The target was the heme ABC exporter ATP-binding protein CcmA from Alphaproteobacteria.

Target sequence: MTDGTKPSAPAVEARDISLRRGGRTIVAGVTFAVNPGDLYLLHGPNGSGKTTLLRALAGFSRPACGSLKRAVGRTILLGYADAVKAAFTAKENIDFWGALYGAAPATVERAISQLRIFPFLNQRTGTLSSGQRRRLALCRVVISRRPIWLLDEPTAGMDAASVATAVDLIAGHCRSGGSAVVATHEALPFAGARTITLADAA

Starting nanobody sequence: QVQLQESGGGLVQAGGSLRLSCAASGYTGSYAFMGWYRQAPGKEREFVAAILLGVIPKYADSVKGRFTISRDNAKNTVYLQMNSLKPEDTAVYYCAALRTDDLDTQYWGQGTQVTVSS

Predicted complex (target, then binder):
């Protein structure tokens, strides 16, 4: 965290936003702010609009009502469908992301180490287990060096050890002054997390 | 929205050459990925070649050394020069693109048939 200097405004601010999909209101009247250090758990049943909300926060859609303030270039979205190129090796995907985000080699090496990618680094991504693909997809989030992480089911398909690694990674990001919004149906052990609960679609 | 139009397919004898073109329209930003996949009857669609970040060529092992991918940056067009063609290269060739600002959506063209006779 920067010494003696803090942003006075939230990284993302939603005021009474409503979101639509397919002509229906999926999310109604949501208000919250994501400040540096904040970790939000986004709960709700399937179809309650968790993915829709994350995509709006990432800037891929505009709210139908209300206001959403966000700074361009500060978010990274890990969607449920990952952006991994199945025909590329894990290394080739990582090299592509490193170039895309202008990441220093040390950042890339740290991501590979933290997410335990090395054992399958030279394997084609299409042959990986779902848990391995999810760990690889989290590598992109780390490599992006974006302060605001928008994560849709980031631990899906992981074993318990990998879930613990992902939880520590996300929590550490927030402790260092970043922020995260995590959509999950799992009971993840985040201390001090705030909760946004979405209702069933009306 | 992004529209991809392929051209240049056709019938050619083994050992011959073809040049495929793919023109992208409907988006004014940059592409993180533009390239080619192919699908033979009864087989899965497979990666052929791409230009990453406008400058980095990537090839499947089966075409390396025979195919060359290039790009006209001014026209948002990628080209696939296919030399030393083999009957195994017979397939529908699809252009694919990925916008730099939306890595979760891949766009596809309609495809162009390439047939290599022996």
């Amino acid at each position: 965290m920067t010494d003696g200097t803090k942003p006075s405004a939230p990284a993302v601010e939603a005021r009474d936003i409503s979101l639509r999909r397919g002509g229906r209101t999926i999310v109604a009247g949501v208000t919250f702010a994501v400040n540096p250090g904040d970790l939000y758990l986004l709960h709700g049943p399937n179809g309650s609009g968790k993915t829709t909300l994350l995509r709006a926060l990432a800037g891929f859609s505009r709210p139908a009502c209300g206001s959403l303030k966000r700074a361009v270039g500060r978010t990274i979205l890990l969607g449920y469908a990952d952006a991994v190129k199945a025909a590329f090796t894990a290394k080739e995907n990582i090299d592509f992301w490193g170039a895309l985000y202008g990441a220093a080699p040390a950042t890339v090496e740290r991501a590979i180490s933290q997410l335990r990618i090395f054992p399958f680094l030279n394997q084609r991504t299409g042959t990986l287990s779902s848990g391995q693909r999810r760990r690889l997809a989290l590598c992109r989030v780390v490599i992006s060096r974006r302060p605001i992480w928008l994560l849709d089911e980031p631990t899906a398909g992981m074993d318990a050890a990998s879930v613990a690694t992902a939880v520590d990674l996300i929590a550490g990001h927030c402790r260092s002054g970043g922020s995260a919004v995590v959509a999950t149906h799992e009971a993840l052990p985040f201390a001090g997390a705030r909760t946004i609960t979405l209702a069933d679609a009306a | 929205q992004v529209q991809l139009q392929e051209s240049g397919g056709g019938l050619v004898q083994a050992g011959g050459s073809l040049r495929l073109s793919c023109a992208a329209s409907g988006y004014t930003g940059s592409y993180a990925f533009m390239g080619w996949y192919r699908q033979a009857p009864g087989k899965e669609r497979e990666f052929v070649a791409a230009i990453l970040l406008g400058v980095i060529p990537k090839y499947a092992d089966s075409v390396k050394g025979r195919f060359t991918i290039s790009r006209d940056n001014a026209k948002n067009t990628v080209y696939l020069q296919m030399n030393s063609l083999k009957p195994e290269d017979t397939a529908v060739y699809y252009c694919a693109a990925l916008r730099t600002d939306d890595l979760d959506t891949q766009y596809w063209g309609q495809g162009t048939q390439v047939t290599v006779s022996s």

All structures and outcomes described here were computed, and none was measured in an experiment.

The first trial made Leu52Ile in the nanobody's CDR2 (numbered sequentially along the chain), and predicted affinity was lower than for the starting design, which remained the reference. Leu52 had rested against the target's Phe88 and Phe96, whereas the mutant could not be placed with confidence. Isoleucine branches closer to the backbone, and that shape may have fitted these rings less well.

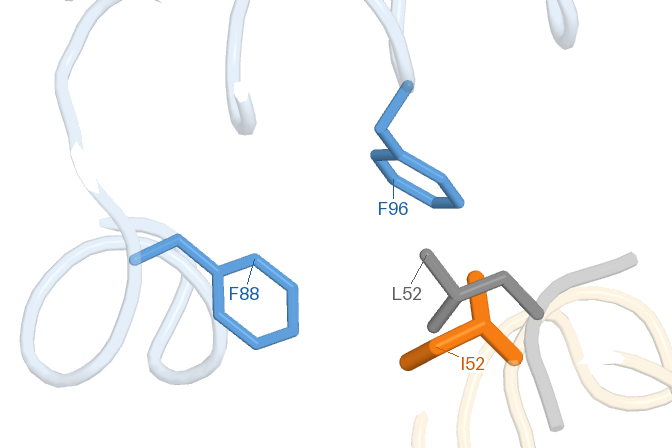
Leu52Ile beside target Phe88 and Phe96, with the old side chain in gray, the new one in orange and target residues in blue. Throughout, dashed lines are the polar contacts of just the one model drawn; the discussion ignores those that don't recur across predictions.

Asp101Glu, in CDR3, outperformed the starting design in silico by a wide margin and became the reference. Both aspartate and glutamate only grazed the target's Phe60, so the contacts at this position did not explain the gain.

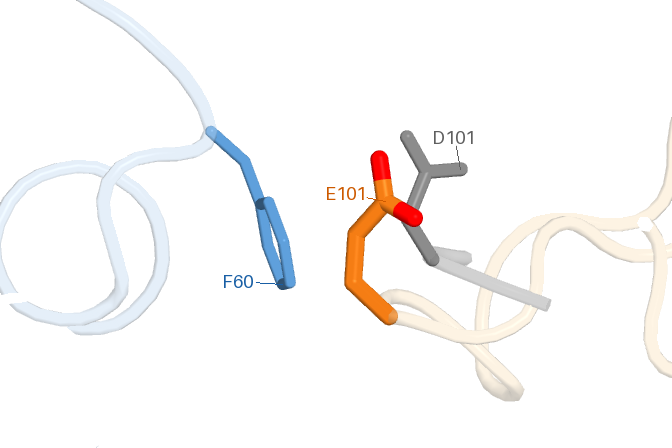
Asp101Glu near target Phe60.

The next trial paired Lys58Leu in CDR2 with Asp102Leu in CDR3, and the modelled interaction got much weaker. In the reference, Lys58 lay against target Phe88 and formed a salt bridge with Glu92, while Asp102 touched target Phe60 and paired with Arg55. Leucine could supply neither charge, and no reliable binding mode emerged. Either mutation, or both, could have been responsible.

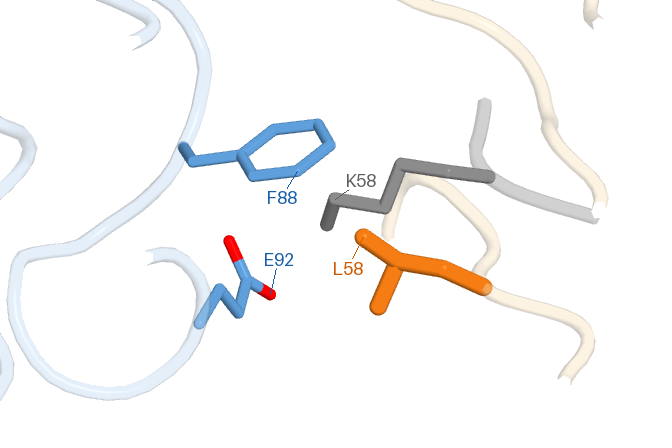
Lys58Leu with target Phe88 and Glu92.

Leu103Ile, in CDR3, was predicted to destabilize the complex and was set aside. Leucine had contacted the target's helical residues Leu100 and Arg140. Isoleucine kept Leu100 but exchanged Arg140 for the loop residue Ala83, a trade that apparently did not pay in this version of CDR3.

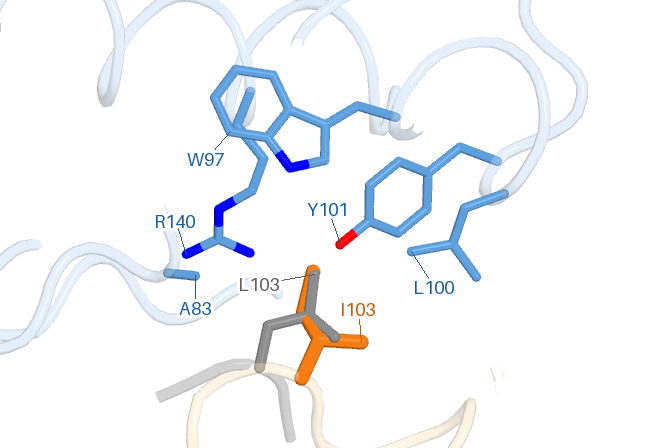
Leu103Ile among target Ala83, Trp97, Leu100, Tyr101 and Arg140.

Thr100Ile, also in CDR3, underperformed the reference in silico. The binder's threonine had hardly reached the target's Leu100, and isoleucine settled against it. Such a hydrophobic pairing would ordinarily be favorable, so the new contact did not account for the loss.

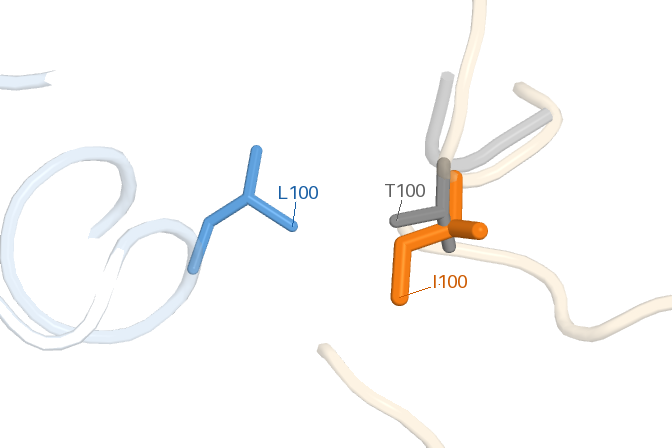
Binder mutation Thr100Ile beside target Leu100.

With Asp104Leu in CDR3, predicted affinity was higher, and the mutation joined Glu101 in the reference. Aspartate had made a salt bridge with target Arg140 and a hydrogen bond to the backbone of Gly79. Leucine gave these up and lay against the target's strand residue Leu77 and the loop formed by Ala81, Asp82 and Ala83. One reading is that the aspartate's polar bonds had not repaid the cost of removing water from a charge held so close to the backbone.

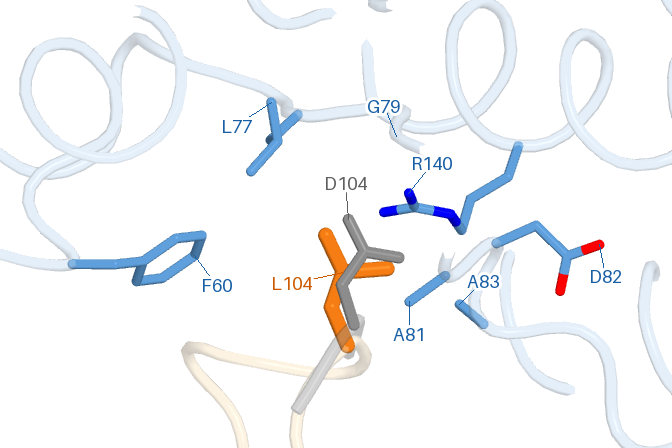
Asp104Leu with target Phe60, Leu77, Gly79, Ala81, Asp82, Ala83 and Arg140.

Lys58Phe was then tried alone and was predicted to destabilize the complex severely. Lysine had offered an aliphatic stem to target Phe88 and a charged tip to Glu92. The mutant had no trustworthy placement to inspect, but a wholly nonpolar ring may have left that glutamate without a polar partner.

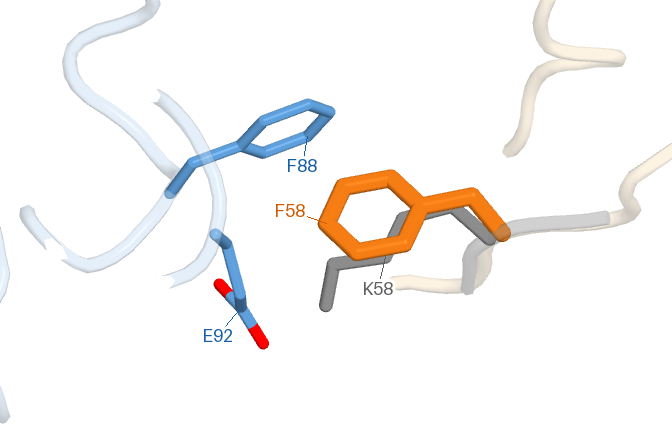
Lys58Phe laid onto the earlier design's pose, with target Phe88 and Glu92.

Combining Ala32Ser in CDR1 with Asp102Lys in CDR3 gave far lower predicted affinity. Ala32 had sat against target Phe96 and Asp102 against target Phe60, and the variant's position on the target was uncertain. A hydroxyl may have been unwelcome beside Phe96, or the reversed charge may have been repelled by the target's nearby Arg55. The trial could not separate these possibilities.

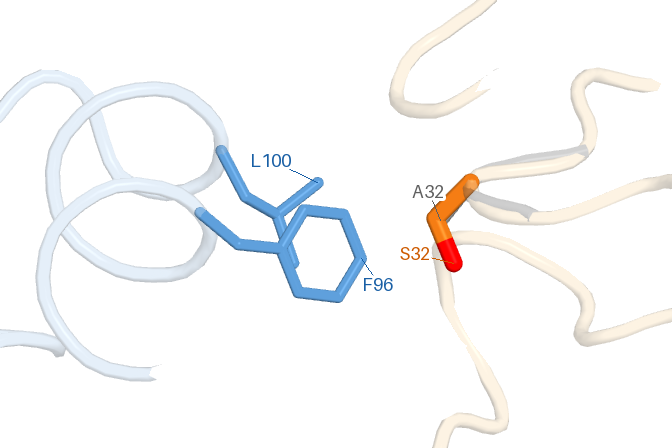
Ala32Ser superimposed on the earlier design's pose, with target Phe96 and Leu100.

Leu98Asp and Leu103Ile were made together in CDR3, and the modelled interaction got stronger, so both entered the reference. Leu98 had only brushed target Lys85, whereas Asp98 formed a salt bridge with it, and the binder's Gln106 lost its hydrogen bond to that lysine. Ile103 touched target Ala83 and Leu100, just as leucine did in this background, and the binder's Leu104 gained a contact with target Phe60. The salt bridge was a tempting explanation, since Leu103Ile had fared poorly before, but position 104 had changed in the meantime and Asp98 was never tested alone.

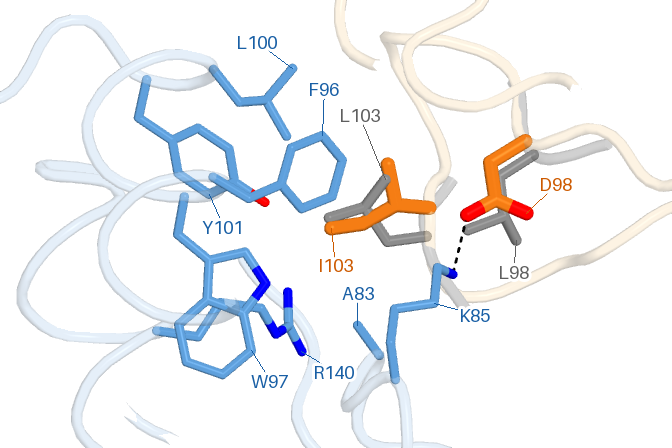
Leu103Ile and Leu98Asp with target Ala83, Lys85, Phe96, Trp97, Leu100, Tyr101 and Arg140.

Leu104Tyr underperformed this new reference in silico. Tyrosine lost leucine's contact with target Phe60 but kept the others and reached Leu78, Gly79 and Arg140. It also hydrogen-bonded to Arg140 and to the backbone of Leu77, Gly79 and Ala81. The richer contacts did not explain the decline, although accommodating so large a ring may have carried a cost.

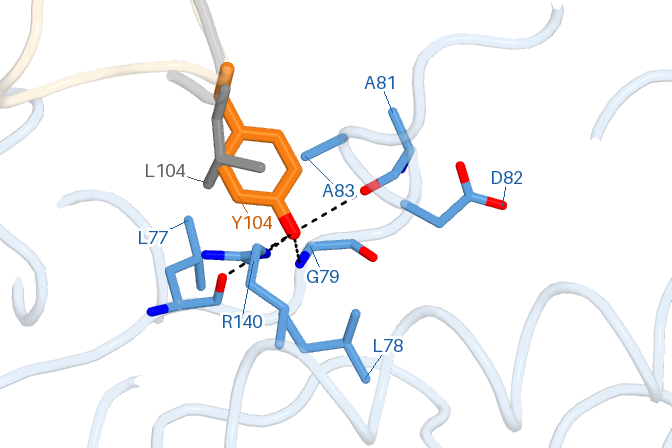
Leu104Tyr with target Leu77, Leu78, Gly79, Ala81, Asp82, Ala83 and Arg140.

Phe33Leu in CDR1, together with Leu104Glu, left predicted affinity about the same, and the reference was retained. Phe33 had leaned on target Lys85, which the smaller leucine scarcely met. Glu104 lay along target Leu78, Asp82 and Ala83, hydrogen-bonded to the Gly79 backbone and formed a salt bridge with Arg140. Both mutations may have been neutral, or their effects may have cancelled.

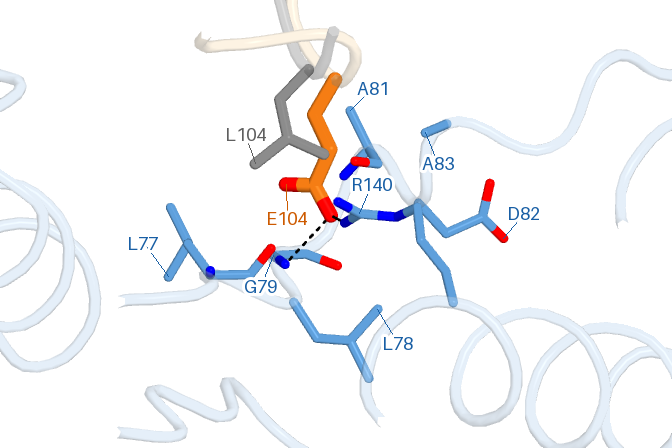
Leu104Glu with target Leu77, Leu78, Gly79, Ala81, Asp82, Ala83 and Arg140.

When Leu104Asp was combined with Gln106Glu in CDR3, the modelled interaction got weaker. The restored aspartate recovered its salt bridge to target Arg140 but none of leucine's packing, while residue 106 stayed at the fringe of target Lys85. Elsewhere, the binder's framework Asp61 lost a salt bridge with target Arg124. The result agreed with the earlier preference for leucine over aspartate, though Glu106 could have contributed.

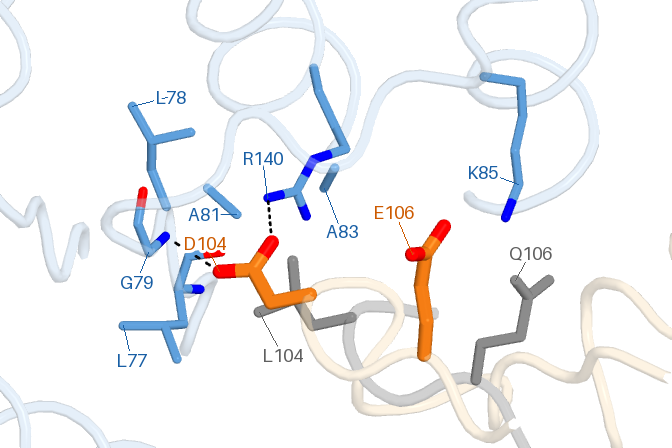
Leu104Asp and Gln106Glu with target Leu77, Leu78, Gly79, Ala81, Ala83, Lys85 and Arg140.

Lys58Asn performed on a par with the reference in silico and was not carried forward. Asparagine stayed against target Phe88 but lost the contact and salt bridge with Glu92. That ion pair therefore seemed dispensable in this background, at least when the replacement was polar.

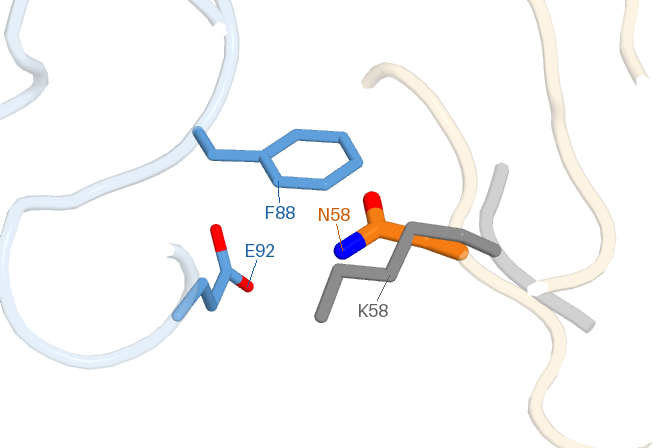
Lys58Asn beside target Phe88 and Glu92.

Leu104Ser was predicted to leave the stability of the complex essentially unchanged, and leucine stayed in the reference. Serine retained target Ala81 and Ala83 while letting go of Phe60, Leu77 and Asp82. This suggested that the earlier gain from Asp104Leu owed more to removing aspartate than to adding hydrophobic surface.

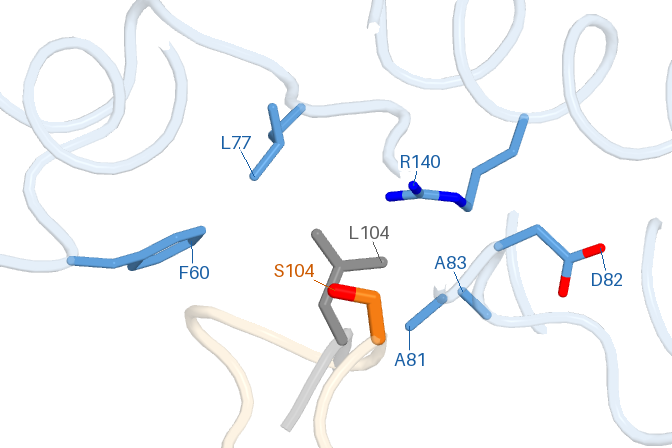
Leu104Ser with target Phe60, Leu77, Ala81, Asp82, Ala83 and Arg140.

For Lys58Tyr with Leu104Glu, predicted affinity was again about level, and neither was adopted. Tyrosine lay against target Phe88 and Glu92, replacing lysine's salt bridge with a hydrogen bond. Glu104 once more engaged the target's Gly79 backbone and Arg140, and the binder's Asp102 regained its salt bridge to target Arg55. The contrast with Lys58Phe hinted that the hydroxyl mattered, although those designs also differed elsewhere.

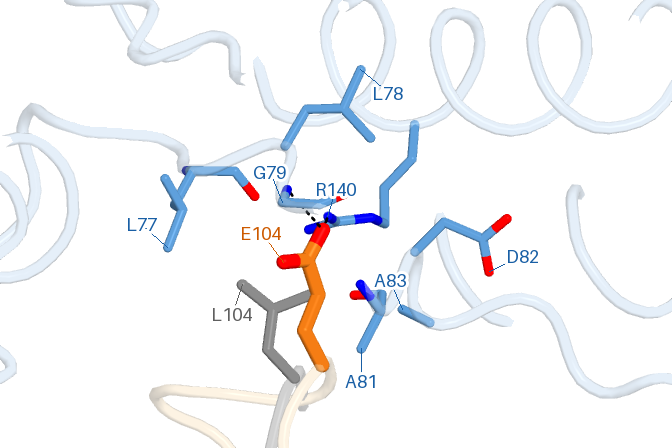
Leu104Glu among target Leu77, Leu78, Gly79, Ala81, Asp82, Ala83 and Arg140.

Ala32Gly and Phe33Leu, both in CDR1, were together predicted to destabilize the complex greatly. Without alanine's methyl group, residue 32 almost lost touch with target Phe96, while Leu33 still rested on target Lys85. The binder's Thr100 gained packing with target Leu100, but its Asp61 lost the salt bridge to Arg124. Because Phe33Leu had been tolerated in another pairing, suspicion fell on glycine, through lost packing or a more flexible loop, though no variant isolated it.

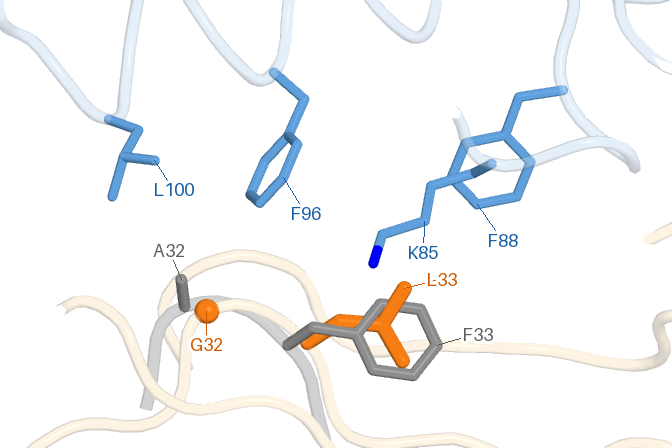
Phe33Leu and Ala32Gly with target Lys85, Phe88, Phe96 and Leu100.

The best design overall carried Leu98Asp, Asp101Glu, Leu103Ile and Asp104Leu, all in CDR3. It far outperformed the starting nanobody in silico, and its interface was predicted with confidence.

Final sequence: QVQLQESGGGLVQAGGSLRLSCAASGYTGSYAFMGWYRQAPGKEREFVAAILLGVIPKYADSVKGRFTISRDNAKNTVYLQMNSLKPEDTAVYYCAADRTEDILTQYWGQGTQVTVSS

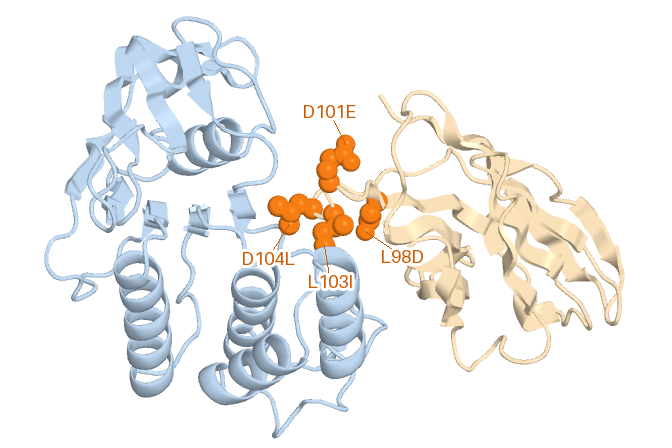
The whole final complex, with the target in pale blue, the binder in pale orange and the side chains that differ from the start as orange spheres.

Taken together, the predictions favored a binder that covered the target's Phe88, Phe96 and Leu100 with well-fitted nonpolar side chains. The binder's Ala32 met Phe96, its framework Phe47 met Ala87 and Phe88, and its Leu52 spanned both rings. Its Leu53 lay along Phe96, Ala99 and Leu100, and its Ile103 joined Leu100 to Ala83. Around this patch, the favored design held target Lys85 with Phe33 and an acidic residue at 98, paired Asp61 with target Arg124, and kept Asp102 against target Phe60. Glutamate was strongly preferred to aspartate at binder position 101, for reasons the contacts did not reveal.

At binder position 58, the predictions favored a side chain that touched target Phe88 while carrying a polar group, as lysine, asparagine and tyrosine did. Position 104 accepted leucine, serine and, in paired mutations, glutamate, but did less well with aspartate or tyrosine. The predictions also argued against a purely nonpolar residue at 58, against isoleucine at 52 or 100 and, on the evidence of paired mutations only, against replacing Ala32 or Asp102. Extra contacts alone were a poor guide to predicted affinity for this target.